Client: The target is an endonuclease/exonuclease/phosphatase domain-containing protein from Coluteocarpeae, possibly a single domain of it, and the binder is a 92-residue minibinder.

Target: MLHACKNYIDTKVKAEGKSFYITFVYWEPDHTQRQRVWDEIRETVGERSEPWLLTGDFNEIINASEKRGGPLRPEGSFVEFRTFMSECDLNDLRYSGNFLSWRGQRNEHLVRCRLDRAMSNSAWAEEYPTRRSEYLKFEGSDHRPIITISTR

Starting design: QKYMYINALGSQPPPGNISIYIGLIIDGPNPEVHIYNDPPNMSKKQKKKFIKRLERVIKQIKKDPSLPDDVKKAIIEALRALIEQLKEELKQ

Here is the predicted structure of the unmutated complex.
């Protein structure tokens, strides 16, 4: 374990003579605080060129298709998260199942969002060319469980 | 098979139920399985509820046609080990 705080747990794993990074996230739901957490990750981990996988509750979506119900968000509101992904060389894993991983009541609206996901950098993709996520049924929670599978 | 369980550090759990994140890495004869979202300092009631949820997740995985049998076996063994750990904690 390299670093841990309330918003993420950063780990370096050694397996089968290889090392790689896995970061588990529970990011800040308060929009005004999210940029600070994103900046902290960039500064704390620096430029990470080794294989790196991130998964967890990002508390953010990348576009309007990742939300159902409630008022529409302006397109510009997704830019900060997309910028974080691009600056860190992070791309979504392919998925199966229903990616609307969270459900809840917001004011008078039932809302569903893709708050949970898995992402990896180019080095991870080179090491594990076959990689995917699967979203499971809720099973008594307001979040779907996620399985990620990475293979050569 | 090797299993790694990582608990969230010292912070209070978020409101509502926390999701379960299962990471499987297949790069040799022994898959790496990582399970996250085991909140620290669960009450006995919370542990019992979480065990029931883990059992339901195992049932779902068993029926999942998109998962190869060796993948199912690795994940189910890791989830069962976590359930046994939680049950042991409940005895204390």
């Amino acid at each position: 374990m390299l670093h841990a705080c309330k918003n993420y747990i950063d780990t370096k794993v050694k397996a089968e003579g290889k090392s790689f990074y896995i970061t588990f996230v529970y990011w800040e739901p308060d929009h005004t605080q999210r940029q600070r957490v994103w900046d902290e990750i960039r500064e704390t981990v620096g430029e990470r060129s080794e294989p790196w996988l991130l998964t967890g509750d990002f508390n953010e979506i990348i576009n309007a298709s990742e939300k159902r119900g409630g008022p529409l968000r302006p397109e510009g509101s997704f830019v900060e998260f997309r910028t974080f992904m691009s600056e860190c060389d992070l791309n979504d894993l392919r998925y199966s199942g229903n990616f609307l991983s969270w459900r809840g009541q917001r004011n008078e609206h039932l809302v569903r969002c893709r708050l949970d996901r898995a992402m990896s950098n180019s080095a991870w993709a080179e090491e594990y060319p076959t990689r995917r996520s699967e979203y499971l049924k809720f099973e008594g929670s307001d979040h779907r469980p996620i399985i990620t599978i990475s293979t050569r | 098979q090797k299993y790694m369980y990582i608990n969230a550090l010292g912070s209070q759990p978020p409101p509502g139920n926390i999701s379960i994140y299962i990471g499987l890495i297949i790069d040799g004869p022994n898959p790496e399985v990582h399970i996250y979202n085991d909140p620290p300092n669960m009450s006995k009631k919370q542990k019992k509820k979480f065990i029931k949820r883990l059992e339901r997740v195992i049932k779902q995985i068993k029926k999942d046609p998109s998962l190869p049998d060796d993948v199912k076996k690795a994940i189910i063994e890791a989830l069962r080990a976590l359930i046994e750990q939680l049950k042991e904690e409940l005895k204390q």

How does the binder sit?

Consultant: All structures and binding outcomes here are computed, not measured. The binder's first strand, Ile20 to Ile26, pairs backbone to backbone with the target's strand from Ile146 to Ser150. Its first helix lies against the target loop around Glu139, and its second touches target Ile147.

Client: What about Tyr21→Arg + Asp64→Tyr? Binder Tyr21 packs on target Phe24, Gly56 and Ile146, and hydrogen-bonds to Asp116 and the Asp57 backbone. Binder Asp64 sits near the like-charged target Glu134.

Consultant: This variant is predicted to bind far worse, so the starting design stays. No reliable pose emerges. A flexible arginine may fill the ring's site poorly, but either change could be responsible.

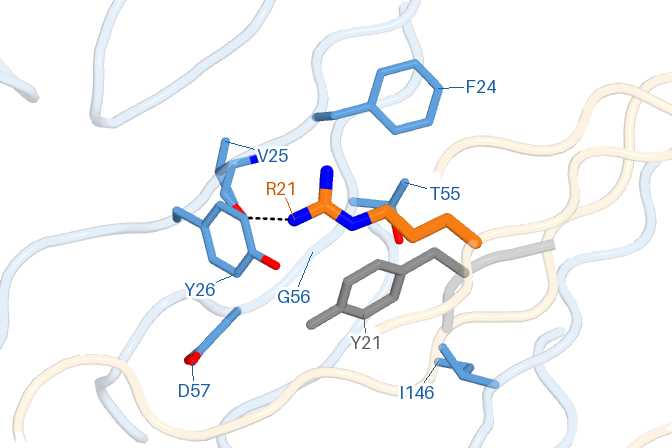
Tyr21→Arg near target Phe24, Gly56 and Asp57, with the old side chain gray, the new one orange and target residues blue. In every panel, a dashed line is a polar contact in that particular model; a bond that most other predictions lack is treated as absent in the text.

Client: And Ile26→Lys + Val57→Ile? Binder Ile26 pairs with the target's Ser150 backbone and touches Thr151, while binder Val57 rests on target Glu139.

Consultant: That comes out ahead in the prediction and becomes the working design. Lys26 keeps those contacts and extends the backbone pairing to target Arg152. Ile57, a carbon larger, also reaches target Pro145. Longer pairing and fuller packing could both help, though their shares cannot be separated.

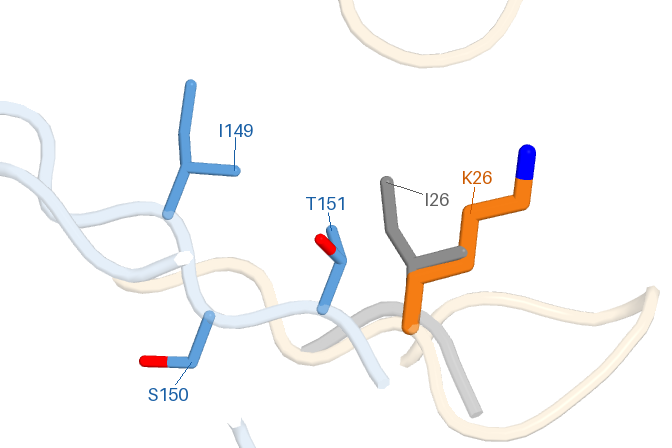
Ile26→Lys beside target Ile149, Ser150 and Thr151.

Client: What happens with Tyr21→His + Pro68→Asp? Binder Tyr21 sits by target Gly56, Asp57, Asp116 and Ile146; Pro68 has no lasting contact.

Consultant: It ranks about level, and the working design stands. His21 loses the bond to target Asp57 but still packs on Gly56 and Ile146 and hydrogen-bonds to Asp116. Asp68 stays clear of the target. A smaller ring that can hydrogen-bond appears sufficient.

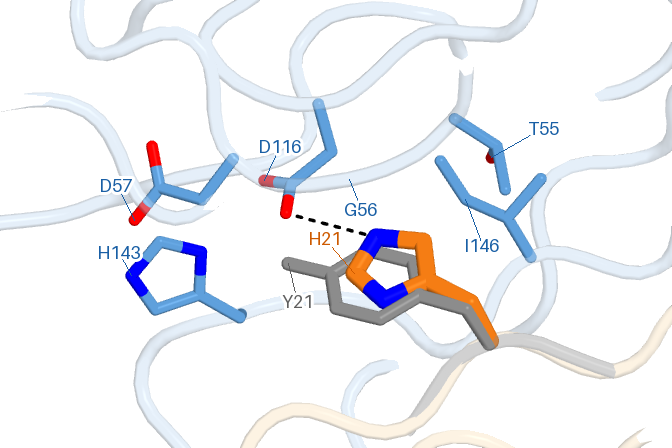
Tyr21→His near target Gly56, Asp116 and Ile146.

Client: How about Tyr21→Ile + Leu67→Glu? The tyrosine is placed as before, and binder Leu67 grazes target Arg132, Glu134, Ile147 and Ile149.

Consultant: A large predicted loss, so neither is kept. The pose shifts, and Ile21 touches only target Phe24, with no group to bond to Asp116. Glu67 packs on target Ile149 and forms a salt bridge with Arg132, but approaches the like-charged Glu134. The variants at 21 suggest a preference for a polar ring, though each carries a second change.

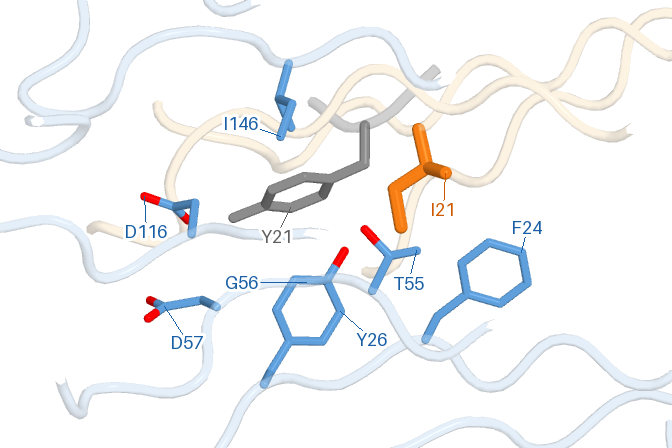
Tyr21→Ile near target Phe24, Gly56 and Asp116.

Client: And Ser11→Ala + Leu67→Arg? Binder Ser11 now has no steady partner, and Leu67 makes those same light contacts.

Consultant: The pair is expected to reduce affinity and is dropped. Ala11 brushes target Lys6. Arg67 forms a salt bridge with target Glu134, but binder Ser66 loses its hydrogen bonds to Arg132 and Glu134. Either charge at 67 may unsettle this loop, even while gaining a salt bridge.

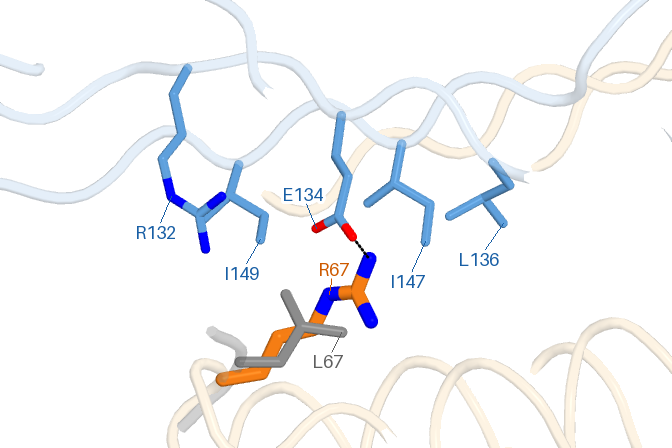
Leu67→Arg near target Arg132, Glu134 and Ile149.

Client: What of Ile57→Tyr + Ile75→Trp? Binder Ile57 lies on target Glu139 and Pro145, and binder Ile75 on target Ile147.

Consultant: This falls far behind in the prediction and is set aside. The binder shifts, Tyr57 retains only target Pro145, and Trp75 has no stable contact. The large rings probably do not fit where the isoleucines hold the helices against the target.

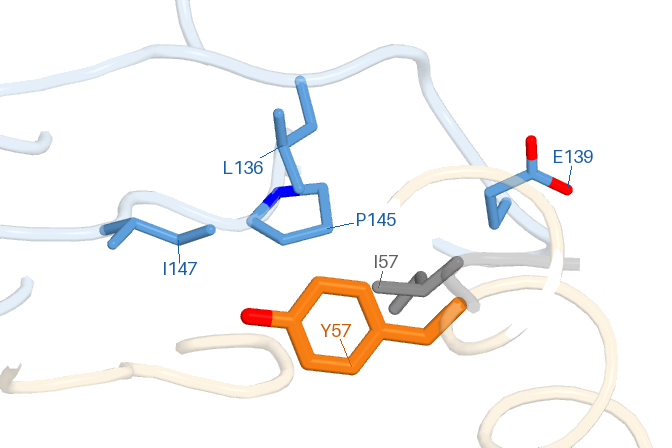
Ile57→Tyr near target Glu139, Pro145 and Ile147.

Client: And Leu9→Ile + Ser19→Gly? Binder Leu9 touches target Ala4 and Ile9, while binder Ser19 skims target His143.

Consultant: Predicted binding is essentially unchanged, so the working design stays. The binder's new Ile9 packs on target Met1 and Ala4, and Gly19 still skims His143. One hydrophobic contact seems to substitute for another.

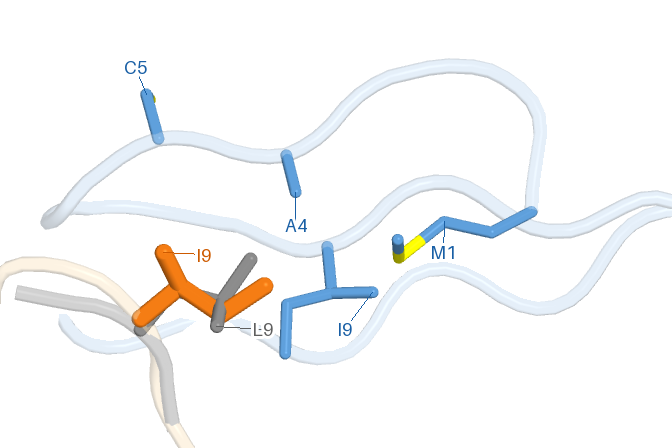
Leu9→Ile near target Met1, Ala4 and Ile9.

Client: How does Asn7→Leu + Val71→Leu fare? Binder Asn7 lightly touches target Ile9, and binder Val71 packs on target Ile149.

Consultant: It ranks worse and is not carried forward. In a shifted pose, Leu7 reaches target Ile147 and Leu71 keeps Ile149, while binder Asn17 loses its hydrogen bond to target Asp142. The added hydrophobic contact may not repay that rearrangement.

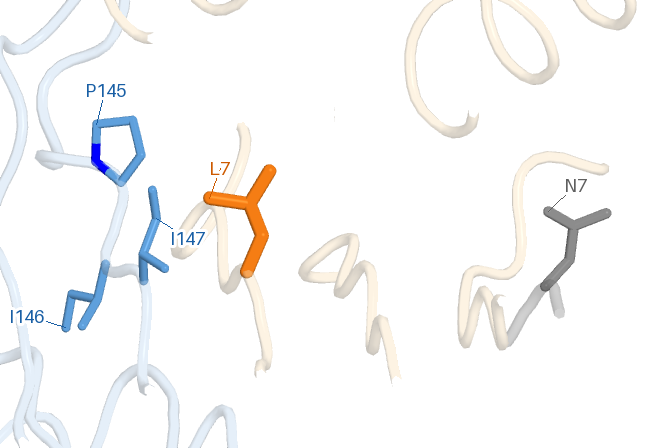
Asn7→Leu near target Pro145, Ile146 and Ile147, with the old binder overlaid on the new pose.

Client: What about Arg53→Pro + Ile57→Ser? Binder Arg53 hydrogen-bonds to the target backbone at Phe138, Glu139 and His143 and packs on Ser141 and Pro145. Ile57 rests on target Glu139 and Pro145.

Consultant: Affinity is expected to fall sharply, so both are discarded. The pose moves, leaving Pro53 just brushing target Glu139 and Ser57 just brushing Pro145. Proline cannot supply arginine's hydrogen bonds and may distort the helix, while serine offers little packing surface.

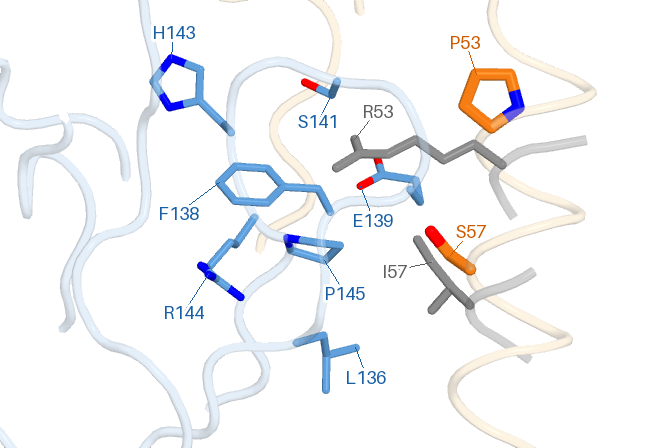
Arg53→Pro + Ile57→Ser beside target Phe138, Glu139, His143 and Pro145.

Client: And Tyr5→Asp + Gly23→Leu? Binder Tyr5 has no regular contact, and Gly23, in the paired strand, hardly touches target Thr148.

Consultant: This is predicted to bind better and becomes the working design. Leu23 packs on target Ile22, Leu53 and Thr148, while Asp5 remains off the target. The pose adjusts: binder Tyr21 gains target Phe24 but loses its Asp57 bond, and binder Asp27 hydrogen-bonds to target Tyr128. Leucine plausibly fills a hydrophobic space that glycine leaves empty, although no variant isolates it.

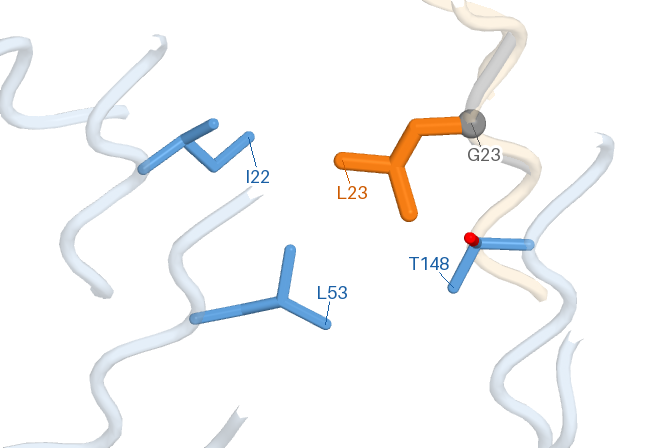
Gly23→Leu among target Ile22, Leu53 and Thr148.

Client: What comes of Tyr3→His + Gly16→Ser? Neither binder residue has a steady target contact.

Consultant: The prediction is a near tie, and neither is adopted. The pose shifts, but both replacements stay off the target, which probably explains the indifference.

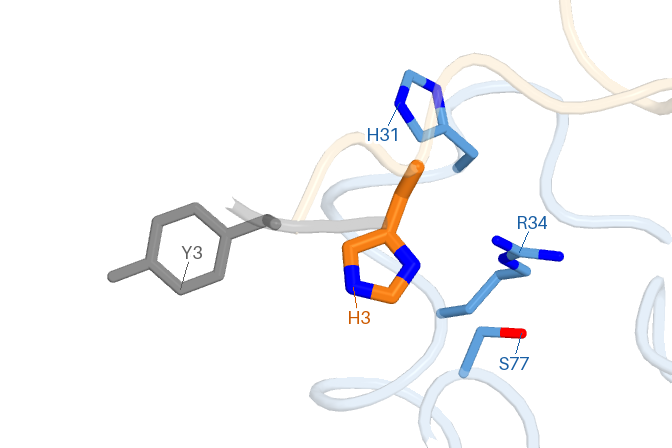
Tyr3→His with target His31, Arg34 and Ser77, and the old binder overlaid on the new pose.

Client: How about Asp27→Tyr + Asp38→Phe? Binder Asp27 forms a salt bridge with target Lys18 and a hydrogen bond with Tyr128, near the like-charged Glu127. Binder Asp38 touches target Phe24 and Tyr26.

Consultant: That ranks far worse, leaving the working design in place. The binder takes a different pose, with Tyr27 on target Ala15 and Phe38 on Pro145. Losing Asp27's polar contacts could be the cause, as could crowding from either ring.

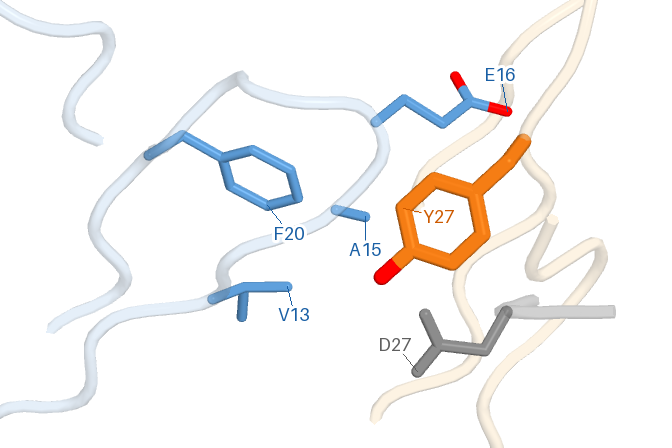
Asp27→Tyr near target Val13, Ala15 and Phe20, with the old binder overlaid on the new pose.

Client: And Gly16→Ser + Ile20→Leu? Binder Gly16 is free of the target; Ile20 packs on target Pro145 and pairs with the Ile146 backbone.

Consultant: No clear predicted gain or loss, so nothing is carried forward. Leu20 preserves both contacts and Ser16 adds none. Either hydrophobic side chain seems to serve at 20.

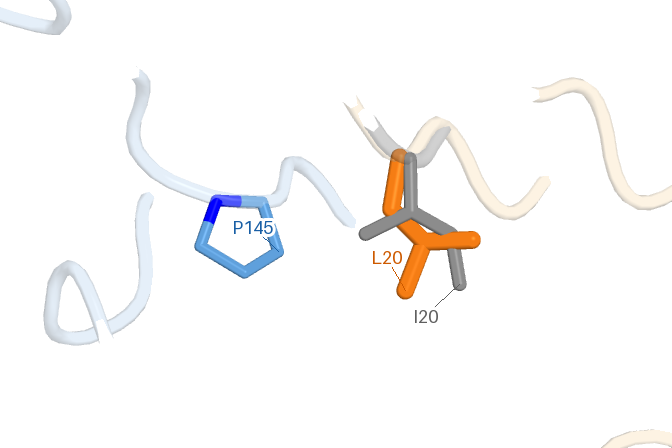
Ile20→Leu beside target Pro145.

Client: What about Gly16→Ser + Tyr36→Phe? Binder Gly16 again has no partner, and Tyr36 lies on target Ile22 and Phe24.

Consultant: Expected affinity holds about steady, as does the working design. Phe36 covers the same target residues and Ser16 stays uninvolved, suggesting that the hydroxyl at 36 is dispensable.

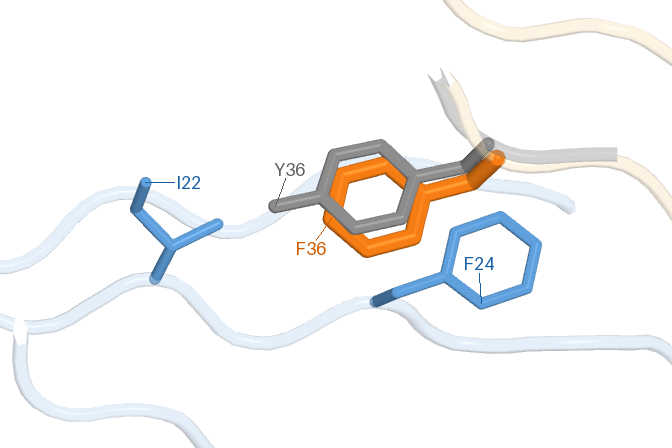
Tyr36→Phe against target Ile22 and Phe24.

Client: And Leu9→Pro + Asp38→Ser? Binder Leu9 now rests on target Arg106, and Asp38 on target Phe24 and Tyr26.

Consultant: It ranks about the same and is not adopted. Both replacements only graze those partners, while binder Tyr21 regains its bond to the target's Asp57 backbone. Neither original side chain looks essential.

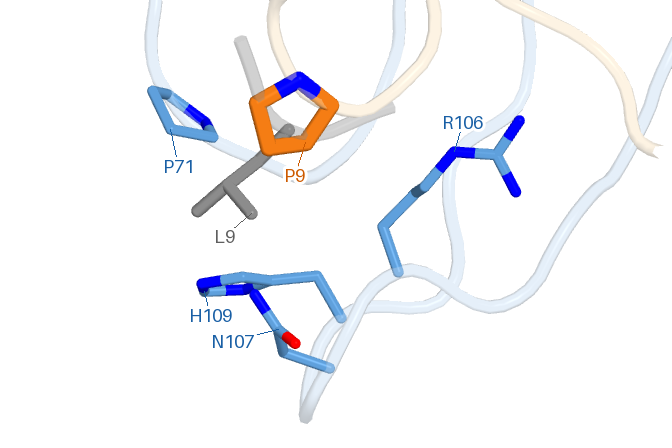
Leu9→Pro near target Pro71, Arg106 and Asn107.

Client: Which design is best overall?

Consultant: The one carrying Tyr5→Asp + Gly23→Leu + Ile26→Lys + Val57→Ile. It is predicted to bind far better than the start, with a confidently modelled interface.

Final design: QKYMDINALGSQPPPGNISIYILLIKDGPNPEVHIYNDPPNMSKKQKKKFIKRLERIIKQIKKDPSLPDDVKKAIIEALRALIEQLKEELKQ

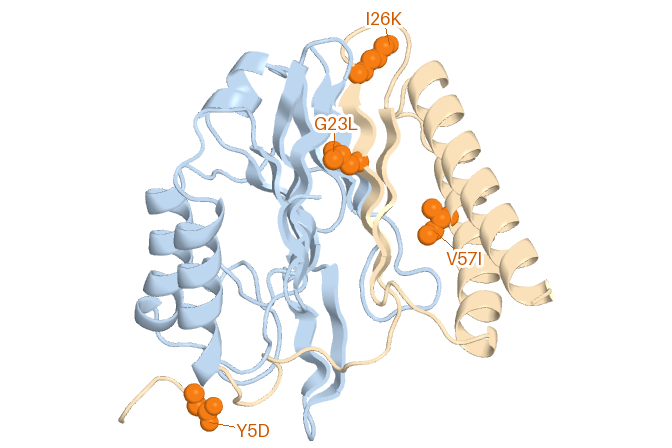
The whole final complex, with the target pale blue, the binder pale orange and side chains that differ from the start as orange spheres.

Client: What does this target want from a binder?

Consultant: The predictions favor a strand, binder positions 20 to 26, paired along target Ile146 to Arg152. It carries isoleucine or leucine at 20, a ring at 21 that hydrogen-bonds to target Asp116, and leucine at 23 against target Ile22, Leu53 and Thr148. Binder Asp27 meets target Lys18 and Tyr128, and an aromatic at 36 covers target Ile22 and Phe24.

On the helices, they favor binder Arg53 bonding to the target's Glu139 loop, with medium-sized aliphatic side chains at 57, 71 and 75 against target Pro145, Ile149 and Ile147. Binder positions 3, 9 and 16 appear tolerant.

Since the changes come in pairs, the cautions are inferences: avoid losing the polar ring at 21, a charge at 67, proline at 53, serine at 57, and bulky aromatics at 27, 38, 57 or 75.